# Mutations in a minibinder against ribosomal RNA methyltransferase H

## The starting design

The starting design is a 68-residue minibinder with three helices, two of which lie against ribosomal RNA large subunit methyltransferase H from Thermodesulfobacteriota. All structures here are models, so every effect on binding is a prediction rather than a measurement.

Target sequence: MRWPNTLKIVIPGKLKFPFIKDGVCFYEMRLKNYVSFSLEERKVAKAKDPEIMKQNEGKALLRGQEKAFIIALDERGKEFTSKEWAEYLEDLLQREKEISFLIGGAYGLSQEVLNEAHLKLSLSRFTLGHEIAVLVLCEQLYRAFTIIAGEPYHK

Starting binder: NEEAELTQEMLEELRDMVDKAKDFNPEAIRVPIYWMEKWAEKNKDREDLKEELRDIQELIEEYKKKLQ

Computed backbone of the complex, before any changes:
């Protein structure tokens, strides 16, 4: 591993779609060449009320994140070009030991998660489906590390 | 039937993604297409996945139209 940091993506529940699992697996294997990387699929107490479910998901996402730099995926968050993102990520890796990406479920992220986030990150100007967001984030992280390392992948 | 429910849930989520991809980042569309195509090719001979393969191919084509 080139970077001593811990980088993780945390989601409520499990990935279901086979093509998502395939893509996430591919990028995860490559990310581990750059950093200590993991995807955490956390169990969430089920609720019928969407707002209570969202709150339960938020609590599960935030558990044990007290020392992490929290990046919440939010369509209204900050957008970066691939180069800008790579530069931002490289600066974070020099300053933050643990970096945690939090992605909401079907109902989105709770206000508690949004309030605790140090950065709100947007992958697109439209709302991505939960599992698509995980896949796209994995690819964008891999792309950023290749830019930082000066390796062939990015355009 | 559990398989039928999974197919409907999968189709609905992917349809919603396609419908919302109006003013979009091309990577948010291109990356899912790549992995849908890889999965479809890997599983092209699976008779137990025939309907999922058809539904995925339709969504791939709809996505590709939005990149035009």
């Amino acid at each position: 591993m080139r970077w001593p940091n811990t980088l993780k993506i945390v989601i409520p529940g499990k990935l279901k779609f086979p093509f998502i699992k395939d893509g996430v697996c591919f990028y995860e294997m490559r990310l581990k060449n750059y950093v200590s990387f993991s995807l955490e699929e956390r169990k969430v107490a089920k609720a019928k009320d969407p707002e209570i479910m969202k709150q339960n998901e938020g609590k599960a996402l935030l558990r044990g994140q007290e020392k992490a730099f929290i990046i919440a995926l939010d369509e209204r968050g900050k957008e970066f070009t691939s180069k800008e993102w790579a530069e931002y990520l490289e600066d974070l890796l020099q300053r933050e030991k643990e970096i945690s990406f939090l992605i909401g479920g079907a109902y989105g992220l709770s206000q508690e998660v949004l309030n605790e986030a140090h950065l709100k990150l947007s992958l697109s100007r439209f709302t991505l489906g939960h599992e698509i967001a995980v896949l796209v984030l994995c690819e964008q992280l891999y792309r950023a590390f290749t830019i930082i390392a000066g390796e062939p992948y990015h355009k | 039937n559990e398989e039928a429910e999974l197919t409907q849930e999968m189709l609905e989520e992917l349809r919603d993604m396609v419908d919302k991809a109006k003013d979009f980042n091309p990577e948010a569309i291109r990356v899912p297409i790549y992995w849908m195509e890889k999965w479809a090719e890997k599983n092209k001979d699976r008779e137990d996945l025939k309907e999922e393969l058809r539904d995925i191919q339709e969504l791939i084509e709809e996505y590709k139209k939005k990149l035009q």

Binder helix 1 runs past target Phe17, Phe19 and Ile132, and the loop after it meets the target loop around Phe126. Helix 2 lies across the target's helices, with binder Trp35 and Trp39 against a largely nonpolar surface and binder Glu27 and Lys42 forming salt bridges to target Arg143 and Asp22. Each round mutates the incumbent, the best design so far.

## Round 1: Asp23Asn/Tyr63Phe

Binder Asp23, in the loop, grazes target Arg125 and Phe126, while Tyr63 in helix 3 has no lasting target contact. The variant shows a gain in predicted affinity and becomes the incumbent. Asn23 only brushes target Phe126 and Phe63 stays off the interface, so the contacts do not explain the gain.

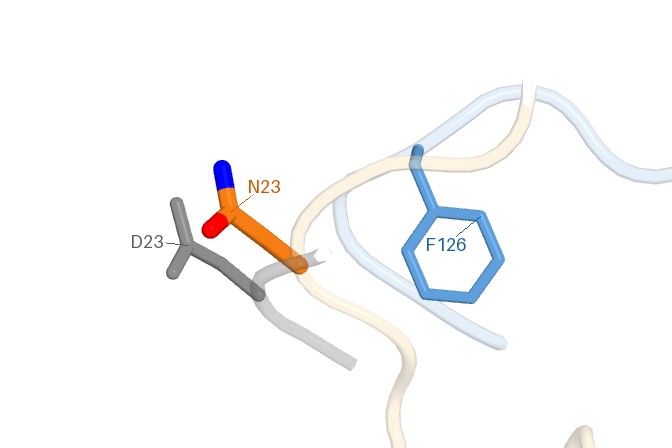
Asp23Asn beside target Phe126, with the old side chain gray, the new one orange and target residues blue. In every panel, a dashed line is a polar contact in that particular model; the text follows the consensus of the predictions, so the two can differ.

## Round 2: Phe24Tyr/Trp35Leu/Met36Ile

Binder Phe24 rests on target Phe126, and Met36 on target Phe19. Trp35 spans target Phe19, Asp22, Gly23, Phe26, Tyr27 and Leu135, and hydrogen-bonds to that tyrosine. These mutations greatly weaken predicted affinity and are dropped.

The pose shifts: Tyr24 moves to target Leu128, Ile36 keeps target Phe19, and Leu35 reaches only target Leu135. Losing the broad indole ring and its hydrogen bond is the likeliest cause.

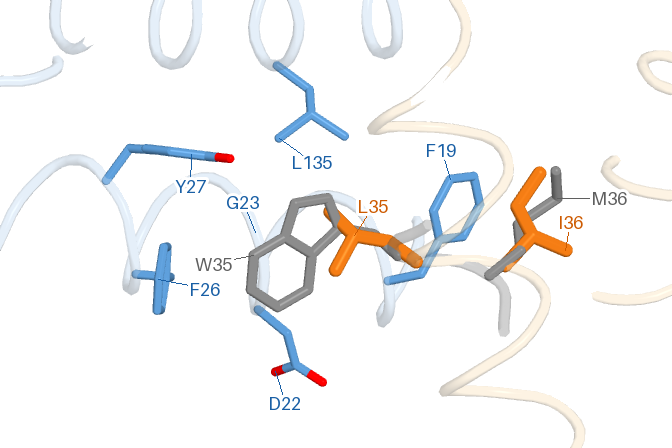
Trp35Leu/Met36Ile with target Phe19, Asp22, Gly23, Phe26, Tyr27 and Leu135.

## Round 3: Glu5Gln/Met10Glu/Phe24Pro

In binder helix 1, Glu5 grazes target Pro18 and Met10 lies against target Lys16 and Phe17. Binder Phe24 sits on target Phe126. Against the incumbent, the variant is predicted to be worse, and it is set aside.

Gln5 and Pro24 keep the old partners, Glu10 retains only target Phe17, and binder Trp39 loses target Pro18. A carboxylate beside an aromatic ring may be costly, as may a loop constrained by proline.

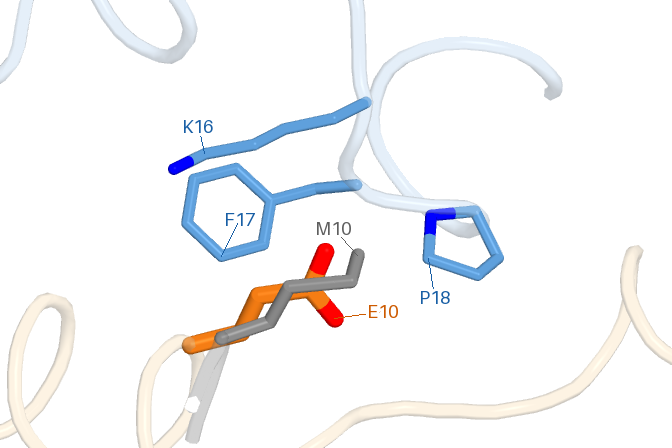
Met10Glu with target Lys16, Phe17 and Pro18.

## Round 4: Asn25Ser/Val31Leu

Binder Asn25 hydrogen-bonds to the backbone of target Leu123, and Val31 in helix 2 contacts target Leu135 and Glu139. In this variant, the modeled bond with the target is about as strong as in the incumbent, which stays.

Leu31 adds target Tyr27 and Val136, but Ser25 loses the hydrogen bond and binder Glu27 loses its salt bridge. Gains and losses may cancel.

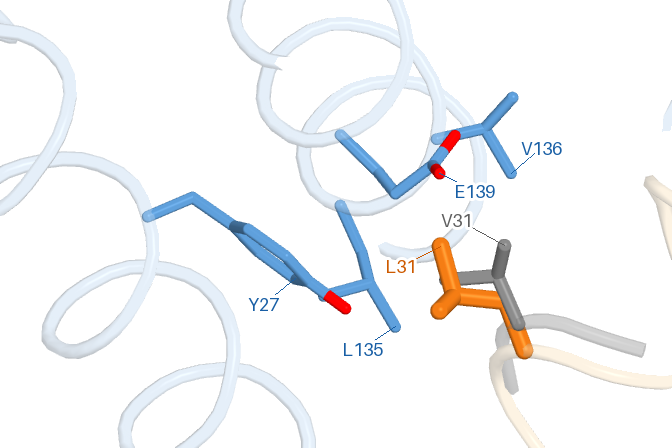
Val31Leu with target Tyr27, Leu135, Val136 and Glu139.

## Round 5: Glu13Leu/Asn23Asp

Binder Glu13 in helix 1 lightly touches target Lys16 and Phe17, and Asn23 brushes target Phe126. The pair brings a gain in predicted affinity and is carried forward.

Leu13 settles against target Phe17, while the restored Asp23 has no stable contact. Binder Glu9 gains a salt bridge to target Lys16, and binder Lys20 reaches target Phe126. An uncharged side chain at 13 probably suits the aromatic surface better, though neither mutation is tested alone.

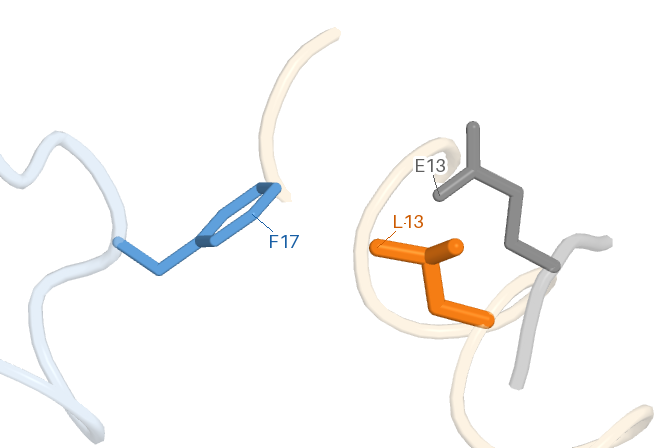
Glu13Leu beside target Phe17, with the old binder laid onto the new pose.

## Round 6: Lys20Met/Val31His

Binder Lys20, in helix 1, leans on target Phe126, and Val31 on target Leu135 and Glu139. The mutations leave predicted affinity about as it is, so the incumbent stays.

Met20 keeps the same partner. His31 gives up target Leu135 but hydrogen-bonds to target Glu139 and Arg143. Position 31 borders both nonpolar and charged residues, which may let one kind of contact replace the other.

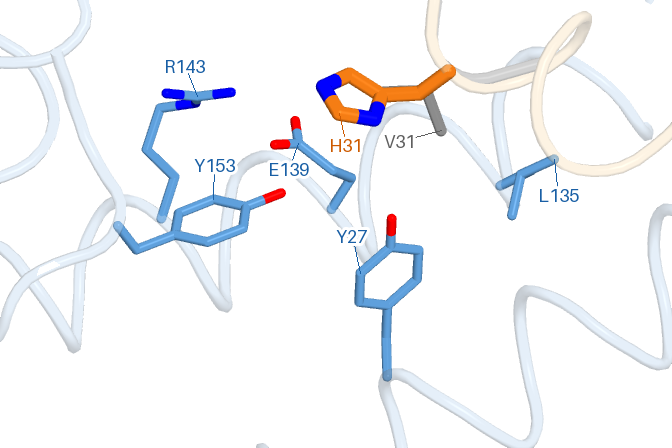
Val31His with target Tyr27, Leu135, Glu139, Arg143 and Tyr153.

## Round 7: Trp35Ile/Trp39Ile

Binder Trp35 covers target Asp22, Gly23, Phe26, Tyr27 and Leu135, and Trp39, a turn further along, covers target Pro18 and Phe19. Compared with the incumbent, predicted binding is far worse, and the pair is dropped.

No reliable placement of the binder emerges. Isoleucine is also hydrophobic, so the tryptophans probably contribute through size, shape and the Trp35 hydrogen bond as well.

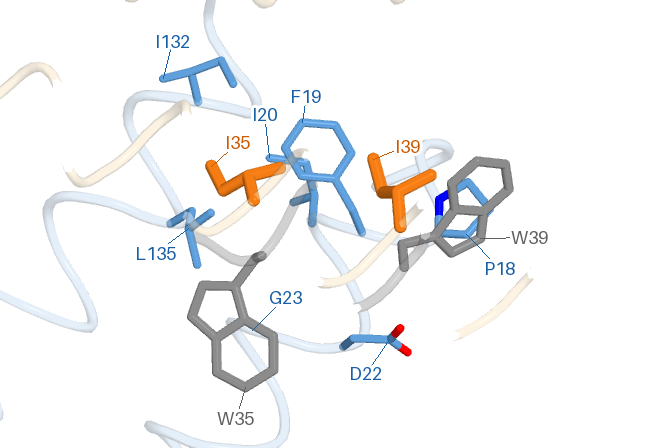
Trp35Ile/Trp39Ile laid onto the earlier pose, with target Pro18, Phe19, Ile20, Asp22, Gly23, Ile132 and Leu135.

## Round 8: Leu13Gln/Phe24Tyr/Glu52Asn

Binder Leu13 contacts target Phe17, Phe24 contacts target Phe126, and Glu52 in helix 3 is off the interface. The variant is expected to hold the target about as tightly as the incumbent does, and is not adopted.

Gln13, also uncharged, keeps target Phe17, and Asn52 makes no lasting contact. Tyr24 adds target Leu128 and a hydrogen bond to the backbone of target Thr127, while binder Glu9 loses its salt bridge. The apparent tolerance of Tyr24 points to the helix 2 mutations as the trouble in round 2.

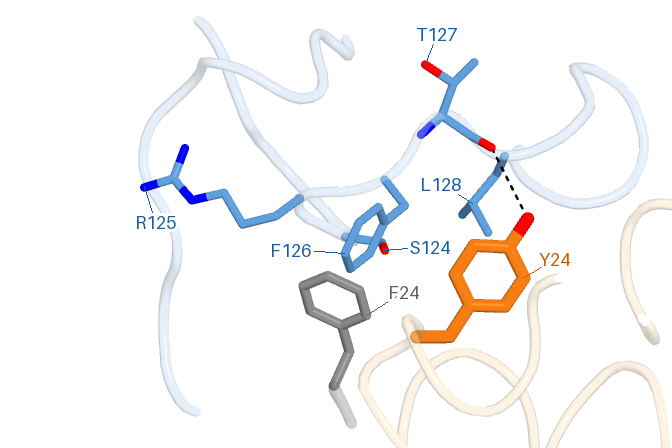
Phe24Tyr with the target loop from Ser124 to Leu128.

## Round 9: Met10Phe/Trp39Lys

Binder Met10 touches target Phe17 and Phe19, and Trp39 touches target Pro18 and Phe19. The variant suffers a large loss of predicted affinity and is discarded.

The model cannot settle on a binding position. Lysine puts a charge on a nonpolar patch, and a rigid phenyl ring may not fit where flexible methionine does; either could be responsible.

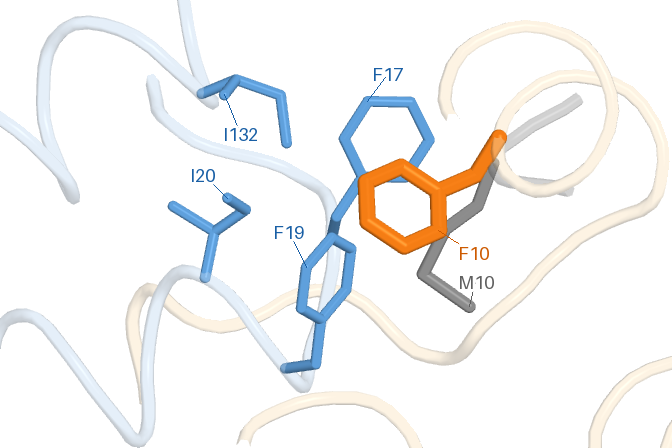
Met10Phe laid onto the earlier pose, with target Phe17, Phe19, Ile20 and Ile132.

## Round 10: Phe24Ile/Asn25Asp/Lys66Gln

Binder Phe24 rests on target Phe126, while Asn25 and the helix 3 residue Lys66 have no consistent target contact in the incumbent. Together the mutations improve predicted affinity, and all three are kept.

Ile24 lies against target Arg125 and Phe126 and makes a backbone hydrogen bond to that arginine. Asp25 grazes the same pair, and Gln66 stays clear. The loops may now fit more closely, perhaps helped by a negative charge near the arginine.

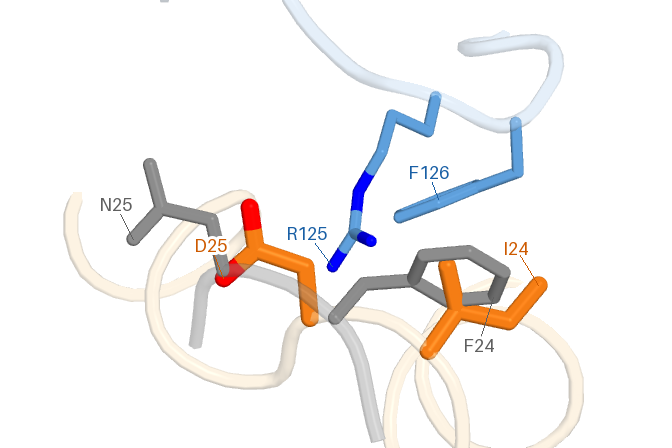
Phe24Ile/Asn25Asp with target Arg125 and Phe126.

## Round 11: Lys20Met/Ala28Val

Binder Lys20 and Ala28, the latter in helix 2, both contact target Phe126. Relative to the incumbent, predicted binding is worse, and neither mutation is kept.

Met20 just brushes target Thr127, and Val28 meets target Ser124. Binder Ala21 loses target Phe126, and Ile24 loses target Arg125. Since Met20 seemed tolerated in round 6, the bulkier valine is the likelier culprit, perhaps wedging the loops apart.

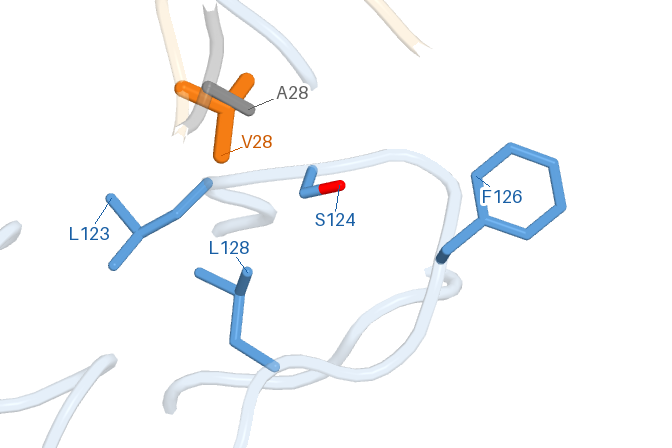
Ala28Val with target Leu123, Ser124, Phe126 and Leu128.

## Round 12: Met17Ser/Ala28Gly/Lys42Phe

Binder Met17 contacts target Ile132, Ala28 contacts target Phe126, and Lys42 forms a salt bridge with target Asp22. The variant's modeled bond with the target is far weaker than the incumbent's, and it is dropped.

Ser17 hardly reaches the target, Gly28 loses contact, and Phe42 trades the salt bridge for packing on target Phe26. Shortened side chains probably leave gaps, and glycine may loosen the helix, but the effects cannot be separated.

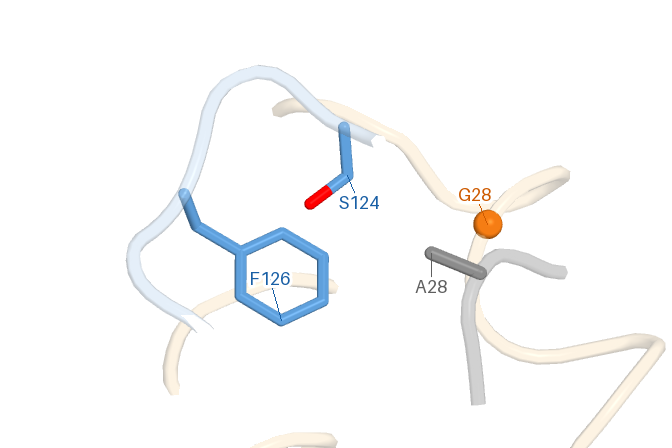
Ala28Gly with target Ser124 and Phe126.

## Round 13: Ile24Pro/Gln66Lys

Binder Ile24 contacts target Arg125 and Phe126, with a backbone hydrogen bond to the arginine, and Gln66 is away from the interface. The variant shows a loss of predicted affinity, so the incumbent stands.

The pose shifts, Pro24 keeps only target Phe126, and Lys66 remains off the target. Proline restricts the backbone and lacks an amide hydrogen, either of which could spoil the loop's fit.

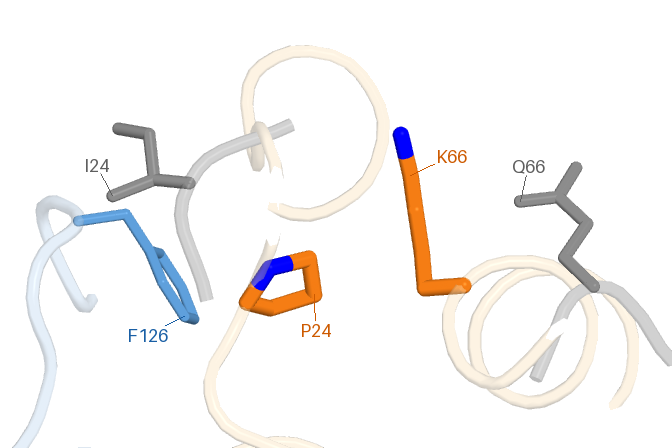
Ile24Pro/Gln66Lys and target Phe126, with the old binder laid onto the new pose.

## Round 14: Leu6Val/Val31Thr/Trp35Arg

Binder Leu6 touches target Phe17 and Pro18, and Val31 touches target Tyr27, Leu135 and Glu139. Trp35 holds its broad patch and its hydrogen bond to target Tyr27. These mutations sharply weaken predicted affinity and are not kept.

Val6 loses target Pro18, and Thr31 loses target Leu135. Arg35 covers much of the old patch and forms a salt bridge to target Asp22, but lacks the tyrosine hydrogen bond. As with leucine and isoleucine, the missing indole is a plausible cause.

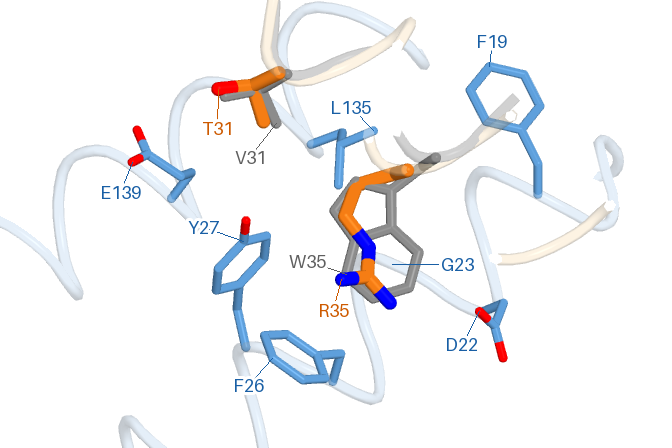
Trp35Arg/Val31Thr with target Phe19, Asp22, Gly23, Phe26, Tyr27, Leu135 and Glu139.

## Round 15: Val31Ala/Pro32Glu

Binder Val31 lies against target Tyr27, Leu135 and Glu139, and Pro32 against target Ile132 and Val136. Next to the incumbent, the variant is predicted to be far worse, and it is discarded.

The binder shifts, Ala31 keeps only target Glu139, and Glu32 skims target Leu135 and Val136. The pair probably sacrifices packing while bringing a charge onto a hydrophobic helix face.

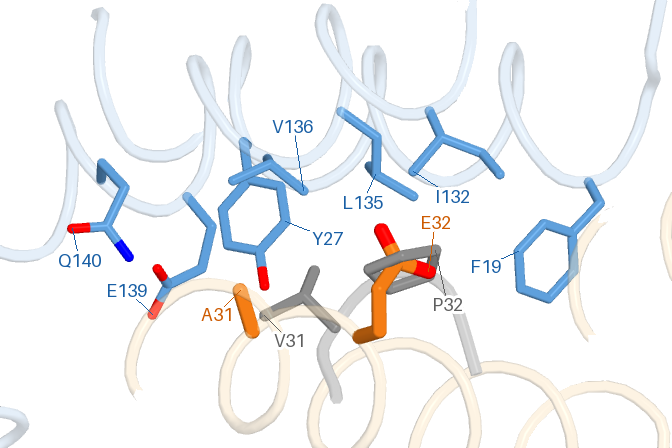
Val31Ala/Pro32Glu with target Phe19, Tyr27, Ile132, Leu135, Val136, Glu139 and Gln140.

## Round 16: Leu6Val/Glu9Met/Pro32Ile

Binder Leu6 contacts target Phe17 and Pro18, Glu9 touches target Phe17 and pairs with target Lys16, and Pro32 sits on target Ile132 and Val136. This variant's predicted bond is far weaker than the incumbent's, and it is dropped.

Val6 trades target Pro18 for Lys16, Met9 loses the salt bridge, and Ile32 trades target Val136 for Phe19. Binder Ile24 also loses its hydrogen bond. Position 32 may need proline's compact shape, since both a charged and a nonpolar replacement accompany large losses.

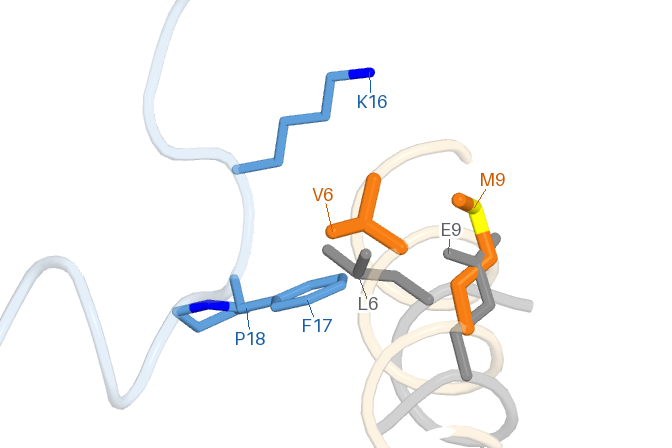
Leu6Val/Glu9Met with target Lys16, Phe17 and Pro18.

## Round 17: Glu9Asp/Met17Gln/Ile29Ala

Binder Glu9 pairs with target Lys16 and touches target Phe17, Met17 contacts target Ile132, and Ile29 in helix 2 contacts target Phe126. The variant is near parity in predicted affinity, and the incumbent stays.

Asp9 loses the salt bridge and Ala29 leaves the target. Gln17, longer than the serine tried earlier, contacts target Leu128 and Ile132 and hydrogen-bonds to the backbone of target Thr127 and Gly129, which may compensate.

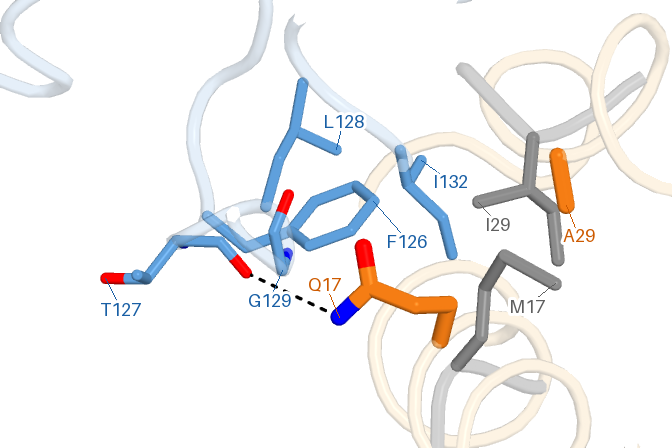
Met17Gln/Ile29Ala with target Phe126, Thr127, Leu128, Gly129 and Ile132.

## The final design

The best design is the incumbent from round 10, carrying Glu13Leu/Phe24Ile/Asn25Asp/Tyr63Phe/Lys66Gln. It is predicted to bind far better than the start, and its interface is modeled with confidence.

Final binder: NEEAELTQEMLELLRDMVDKAKDIDPEAIRVPIYWMEKWAEKNKDREDLKEELRDIQELIEEFKKQLQ

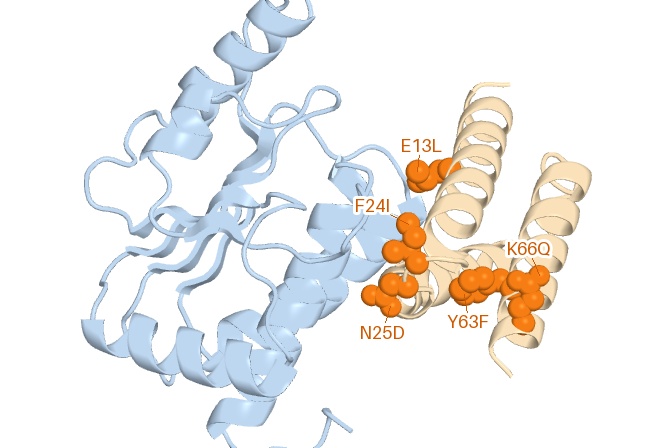
The final complex, with the target pale blue, the binder pale orange and side chains that differ from the start as orange spheres.

## What this target wants

The predictions favor tryptophan at binder positions 35 and 39, covering the target surface from Pro18 to Tyr27 and Leu135. Every variant replacing either fares far worse, though always alongside other mutations. Nearby, they favor compact Pro32 on target Ile132 and Val136, and Lys42 opposite target Asp22. Binder position 31 appears to accept valine, leucine or histidine, whereas alanine and threonine occur only in much poorer variants.

Along binder helix 1, the models favor Leu6, flexible Met10 and an uncharged residue at 13 around target Phe17 and Phe19, with a long side chain at 17 reaching target Ile132. At the target's Arg125 and Phe126, they favor binder Ile24 with Asp25, and alanine at 28.

The changes to avoid, by these predictions, are losing a tryptophan, putting charge on the nonpolar patches facing binder positions 10, 32 and 39, placing proline at 24, and enlarging or removing the side chain at 28. Added hydrogen bonds or salt bridges bring no predicted gain here when packing or other polar contacts are lost with them.